The target was an MPN domain-containing protein from Chlorobiaceae, and the sequence used may represent a single domain of it. The binding site comprised an exposed helix, the loops preceding it and a neighbouring patch of short helix and loop. The binder was a helical miniprotein of 77 residues.

Target sequence: MKLPRRKFEIIQEHAVRDLPYECCGLLVGRKVVDHRGNIDNIVVEVAPCRNVLYYGKENGFEIAYNEFIDVEREAHSLGLVVVGSYHSHINSTAVPSRNDIDFASAGHSMLIISLYGGVPREVTSWLRRDSGGFHQEQIKVIA

Starting binder sequence: DVIDIILALLGIFPEFREEVEEMLAAADEEEYREFMALIQAAVETDDPEEKERLRRKAYRLFMRMWREYRERQREAQ

Modelled complex:
Amino acid sequence: MKLPRRKFEIIQEHAVRDLPYECCGLLVGRKVVDHRGNIDNIVVEVAPCRNVLYYGKENGFEIAYNEFIDVEREAHSLGLVVVGSYHSHINSTAVPSRNDIDFASAGHSMLIISLYGGVPREVTSWLRRDSGGFHQEQIKVIA
Amino acid sequence: DVIDIILALLGIFPEFREEVEEMLAAADEEEYREFMALIQAAVETDDPEEKERLRRKAYRLFMRMWREYRERQREAQ
Repeated sequence: MKLPRRKFEIIQEHAVRDLPYECCGLLVGRKVVDHRGNIDNIVVEVAPCRNVLYYGKENGFEIAYNEFIDVEREAHSLGLVVVGSYHSHINSTAVPSRNDIDFASAGHSMLIISLYGGVPREVTSWLRRDSGGFHQEQIKVIA
Repeated sequence: DVIDIILALLGIFPEFREEVEEMLAAADEEEYREFMALIQAAVETDDPEEKERLRRKAYRLFMRMWREYRERQREAQ
């Protein structure tokens, strides 16, 4: 995954702002596939979304379909696509939960940012391949 | 109407009814059956915590089915 520094800062700020709840949002950009079929998602825009589980007892995130579809339509109008999602973990590792794995779509990146004591400490990104593998991908922060 | 029940349970605005119908009609048959079983179980359960758990499972599957549907449309262009 390639992630502009300014867009990464937006994600960090969102994760802090939404405390004590998990934040979530969408990653908008371009999917690049190399000659071997390896996917590299290029993030162009970050769309912070509302986590509709703010008042629930369980950890996790959920983006309403009504908000998702608006982001998808806007991305398409700019010649871009939704390439993935991001969410935060509070006082836990940036490793996908079972629910996160069940949510993952082939070819979409899942970025997880973990906060300890209200401070961002760890960021990971995960990619599901068509073969069914769910693997950590490298995040390349770009200017 | 089954679609109206789905929209209400998942908090989807009525203006998206036609798009949801189109996606469900094009969905993988096994995923559709799993999805409908979750919807029915969520509607029939009286325990609020179990109802919410089932709704969340149904919603996660719905969003996966939606993304798969949109990927197929994009590949067909």

Initially, the binder's loop at residues 11–13 and its second helix met target Y65, N66, I69 and R73, while its fourth helix ran from target L53 and E62 across F68 to F103 and S105. Each variant was made from the current lead and compared with it. All structures and binding outcomes described here were computed, and none was measured.

Our calculations indicated that F16L strongly disfavored complex formation. In the second helix, F16 had rested against target Y65, N66 and I69, whereas the variant had no reliable bound model. Leucine may fit this surface less well than a flat ring.

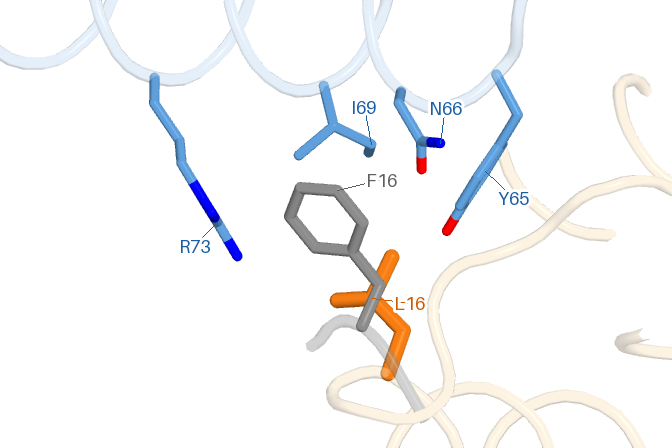
F16L beside target Y65, N66, I69 and R73, with the old side chain in gray, the new one in orange and target residues in blue. Throughout, dashed lines are the polar contacts of just the one model drawn; the description keeps to bonds found in a majority of the models.

Per the model, Y59D with R67S probably impaired recognition severely. In the fourth helix, Y59 had hydrogen-bonded to the backbone of target I63 and Y65, and R67 to target F103 and S105. The variant could not be placed with confidence. Aspartate near target E62 may have been repelled, although either mutation could have been responsible.

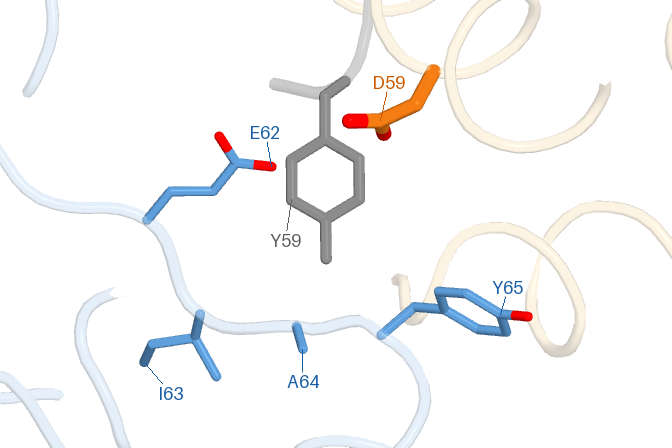
Y59D with target E62, I63, A64 and Y65.

Predicted binding after W66H and E71Q was improved, tentatively. W66 had lain against target Y65, F68 and I69; the smaller histidine touched Y65 and hydrogen-bonded to it. Q71 gave up a salt bridge to target K31 and only grazed A106. The new hydrogen bond may have helped, but the two fourth-helix mutations were not separated. This variant became the current lead.

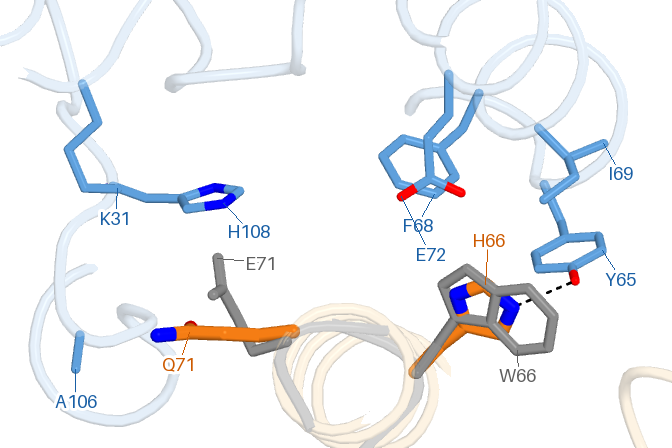
W66H and E71Q with target K31, Y65, F68, I69 and A106.

In our calculations, G11E with R74L strongly disfavored the complex. The backbone of loop residue G11 had hydrogen-bonded to target N66, while R74, late in the fourth helix, had engaged target H76 and V81. No dependable arrangement emerged. The loop may need glycine's conformational freedom, although the lost arginine could also account for the result.

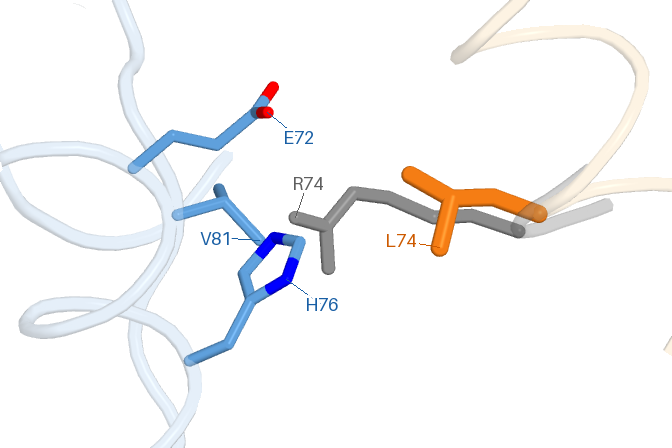
R74L with target E72, H76 and V81.

The model suggested that I12F with R74V greatly impaired recognition. F12 still touched target Y65, as isoleucine had, but binder G11 and F13 lost their backbone hydrogen bonds to target N66. V74 made no lasting contact. The bulkier ring may have displaced the loop, though the valine's share was unresolved.

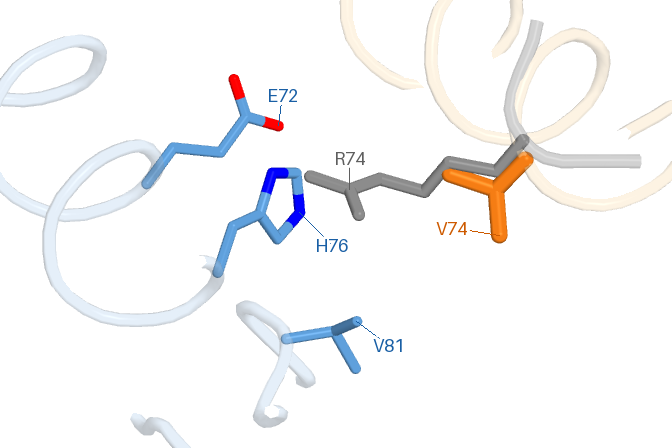
R74V with target E72, H76 and V81.

After I12S, predicted binding was tentatively much reduced. Serine barely reached target Y65, both loop hydrogen bonds to N66 disappeared again, and binder F16 left Y65. This single mutation suggested that isoleucine's fit against the tyrosine held the loop in position.

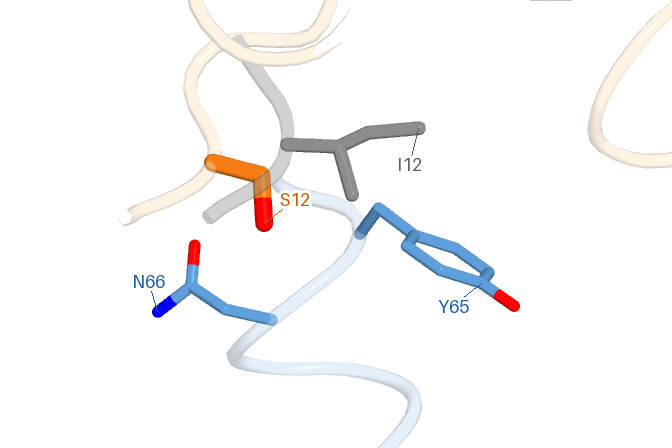
I12S with target Y65 and N66.

Calculations indicated that R60N with F62W disfavored complex formation. In the fourth helix, N60 kept arginine's contact with target F103 and hydrogen-bonded to N99, while W62 met target Y65 as phenylalanine had. However, binder F16 and Y59 both lost their packing against Y65, suggesting that the larger indole may have crowded its neighbours.

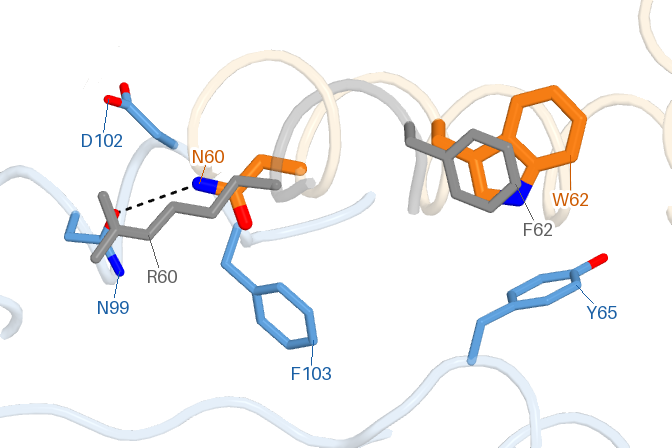
R60N and F62W with target Y65, N99, D102 and F103.

According to the model, Y59H probably enhanced recognition greatly. Histidine retained contact with target E62 but gave up tyrosine's packing and backbone hydrogen bonds at I63 and Y65. Meanwhile, binder H66 and R67 gained contact with target F68, and H66 hydrogen-bonded to E72. The local contacts did not explain the gain; a smaller ring without aspartate's negative charge perhaps let the helix settle more favorably. Y59H was carried forward.

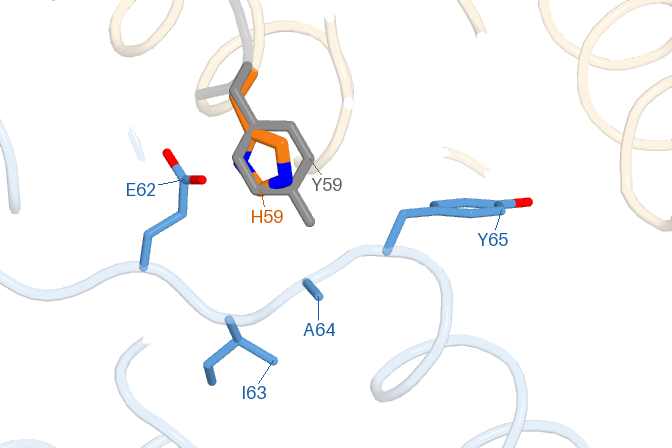
Y59H with target E62, I63, A64 and Y65.

With R56L and R67I, modelled binding was tentatively about unchanged. L56, in the fourth helix, kept contact with target L53 and reached E62, but lost a hydrogen bond to the Y55 backbone. I67 still touched target F68, S105 and H108, without arginine's hydrogen bonds. Nonpolar packing may have offset these losses. The current lead was retained.

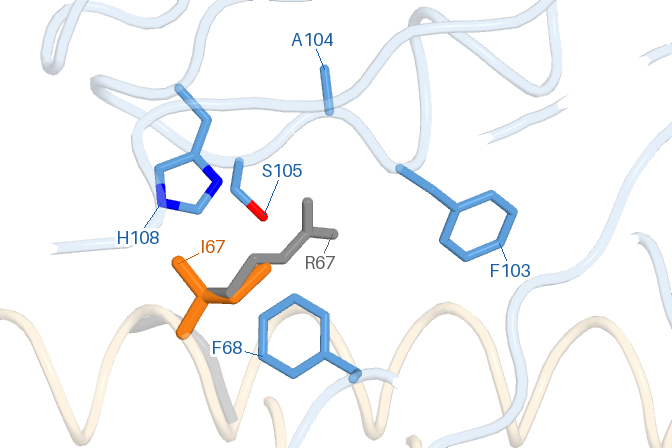
R67I with target F68, F103, S105 and H108.

Our calculations indicated that E52Q strongly disfavored association. Both side chains lay against target Y55 from the fourth helix, so the local contact did not explain the result. Further along, binder M63 lost target F103 and R64 lost S105, hinting that removing the charge shifted the helix.

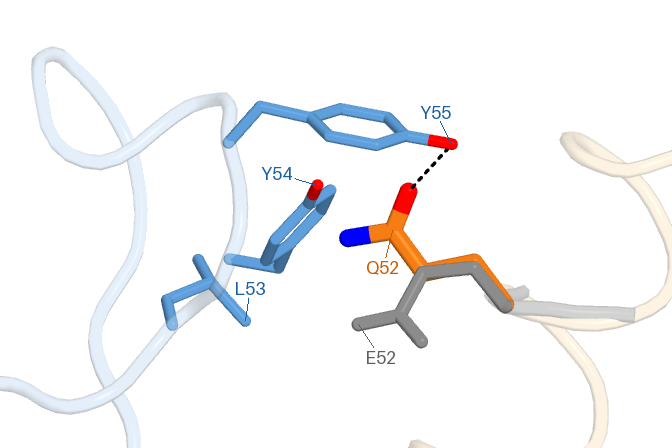
E52Q with target L53, Y54 and Y55.

Per the model, R55W with R70E probably impaired recognition. These fourth-helix arginines had formed salt bridges with target E62 and E72, respectively. W55 merely rested against E62, and E70 placed a negative charge beside E72. Lost charge complementarity was a plausible cause, though neither mutation was tested alone.

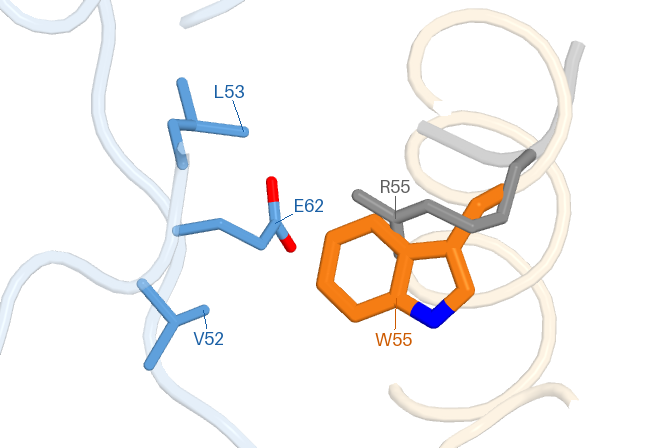
R55W with target V52, L53 and E62.

Predicted binding after I12Q and F13S was tentatively far weaker. The original loop residues had covered target Y65 and N66, and their polar replacements yielded no credible complex. This agreed with the loop's apparent need for a well-fitting hydrophobic side chain at position 12.

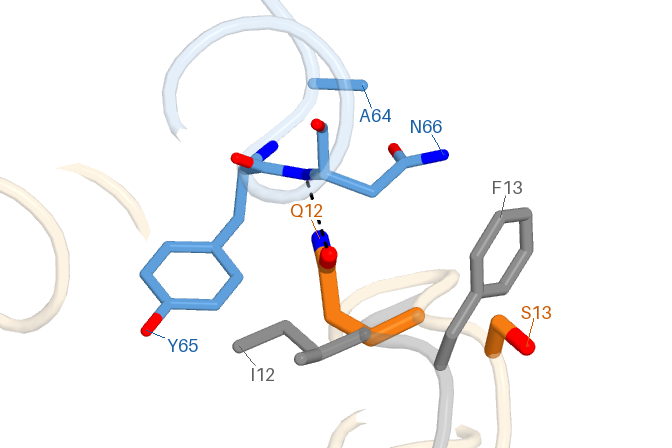
I12Q and F13S with target A64, Y65 and N66.

The calculations showed that F16H with R67Q favored complex formation. H16 kept a flat ring against target Y65 and I69, though it no longer touched N66 or R73. Q67 preserved arginine's hydrogen bonds to target S105 and the F103 backbone and added one to H108. The amide seemed well suited to this polar patch, but the gain belonged to the pair, which entered the current lead.

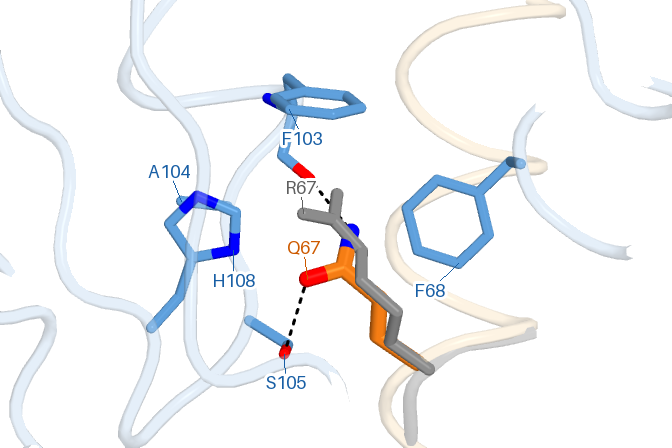
R67Q with target F68, F103, S105 and H108.

In the model, R60S with R64G probably weakened recognition. S60 still touched target D102 and F103 but lost the hydrogen bond to N99. R64 had contacted target D102, A104 and S105, whereas glycine offered only a backbone hydrogen bond to F103. Binder Q67 also lost S105. Shorter residues presumably covered this patch poorly, and glycine may have destabilized the fourth helix.

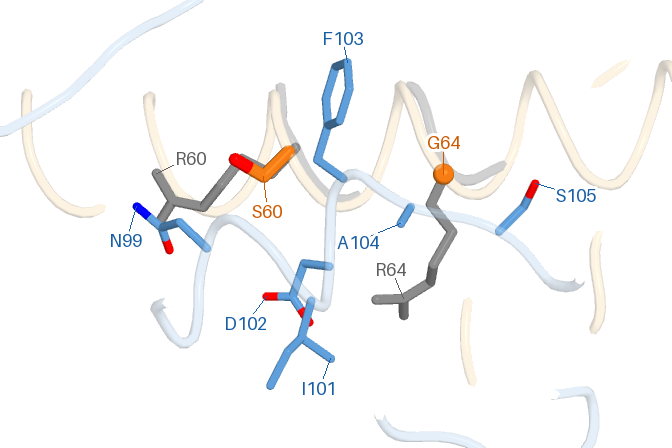
R60S and R64G with target N99, D102, F103, A104 and S105.

Following F13N and V20E, computed binding was tentatively much reduced. N13 kept the backbone hydrogen bond to target N66 but lost phenylalanine's packing. In the second helix, E20 touched target Y65 as valine had, while binder H16 moved from Y65 and I69 toward R73. The added polarity may have disrupted the largely nonpolar cluster around the tyrosine.

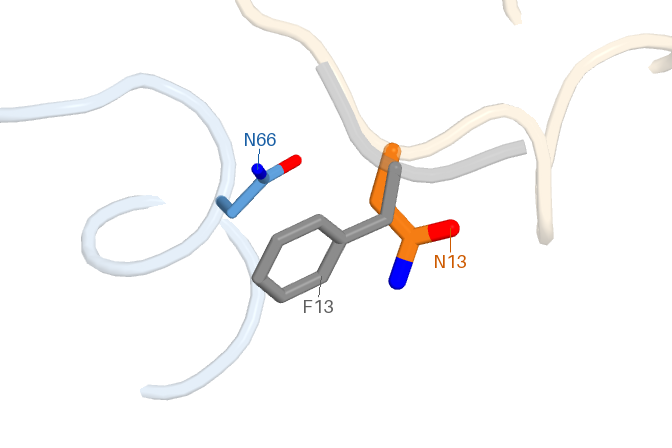
F13N with target N66.

Our calculations indicated that H16R with R60A disfavored the complex. R16 retained histidine's contacts and gained a hydrogen bond to target N66 and a salt bridge with D70, but approached the like-charged R73. A60 lost the hydrogen bond to target N99, and binder V20 left Y65. The new polar interactions apparently did not compensate, although the mutations' effects were not separable.

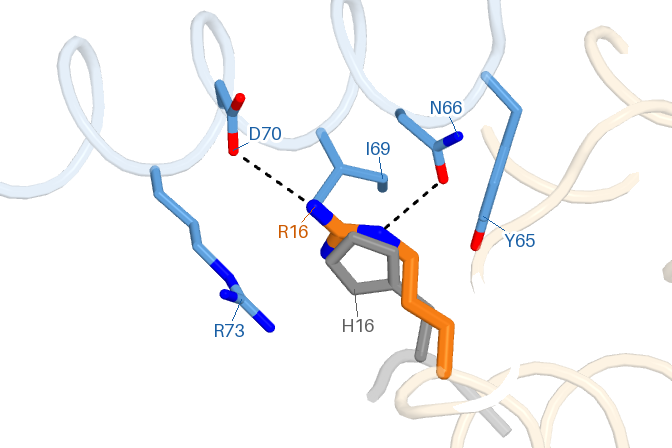
H16R with target Y65, N66, I69, D70 and R73.

Per the model, R55A with R56K probably impaired recognition. Alanine removed the salt bridge to target E62. Lysine only brushed E62, losing arginine's contact with target L53 and its hydrogen bond to the Y55 backbone. Positive charge alone therefore seemed insufficient to preserve the contacts at position 56.

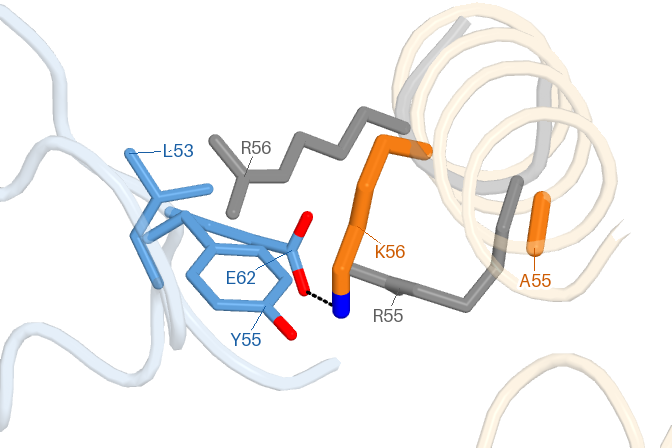
R55A and R56K with target L53, Y55 and E62.

The best design overall carried F16H, Y59H, W66H, R67Q and E71Q. It had a confidently modelled interface and was predicted to bind far better than the starting design.

Final binder sequence: DVIDIILALLGIFPEHREEVEEMLAAADEEEYREFMALIQAAVETDDPEEKERLRRKAHRLFMRMHQEYRQRQREAQ

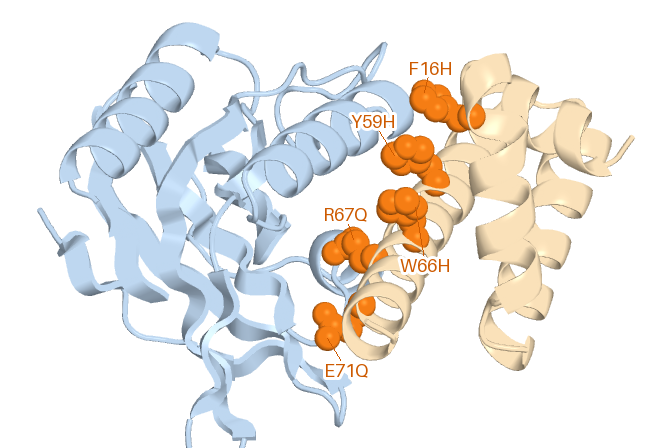
The final complex, with the target in pale blue, the binder in pale orange and side chains that differ from the start as orange spheres.

Overall, the predictions favored a binder that surrounded target Y65 with I12, V20, F62 and M63, together with a flat ring at position 16, while the backbone of G11 and F13 hydrogen-bonded to target N66. On the fourth helix, they favored histidine over larger rings at 59 and, within paired mutations, histidine at 66 and glutamine at 67, facing target F68, E72 and the F103–H108 patch. They also supported keeping E52, the R55 and R70 salt bridges to target E62 and E72, and the long arginines at 56, 60 and 64, although much of this evidence came from double mutations. The changes to avoid, on these predictions, were altering the loop at 11–13, placing leucine at 16, neutralizing E52, shortening R60 and introducing acidic side chains at 59 or 70, opposite the target's glutamates.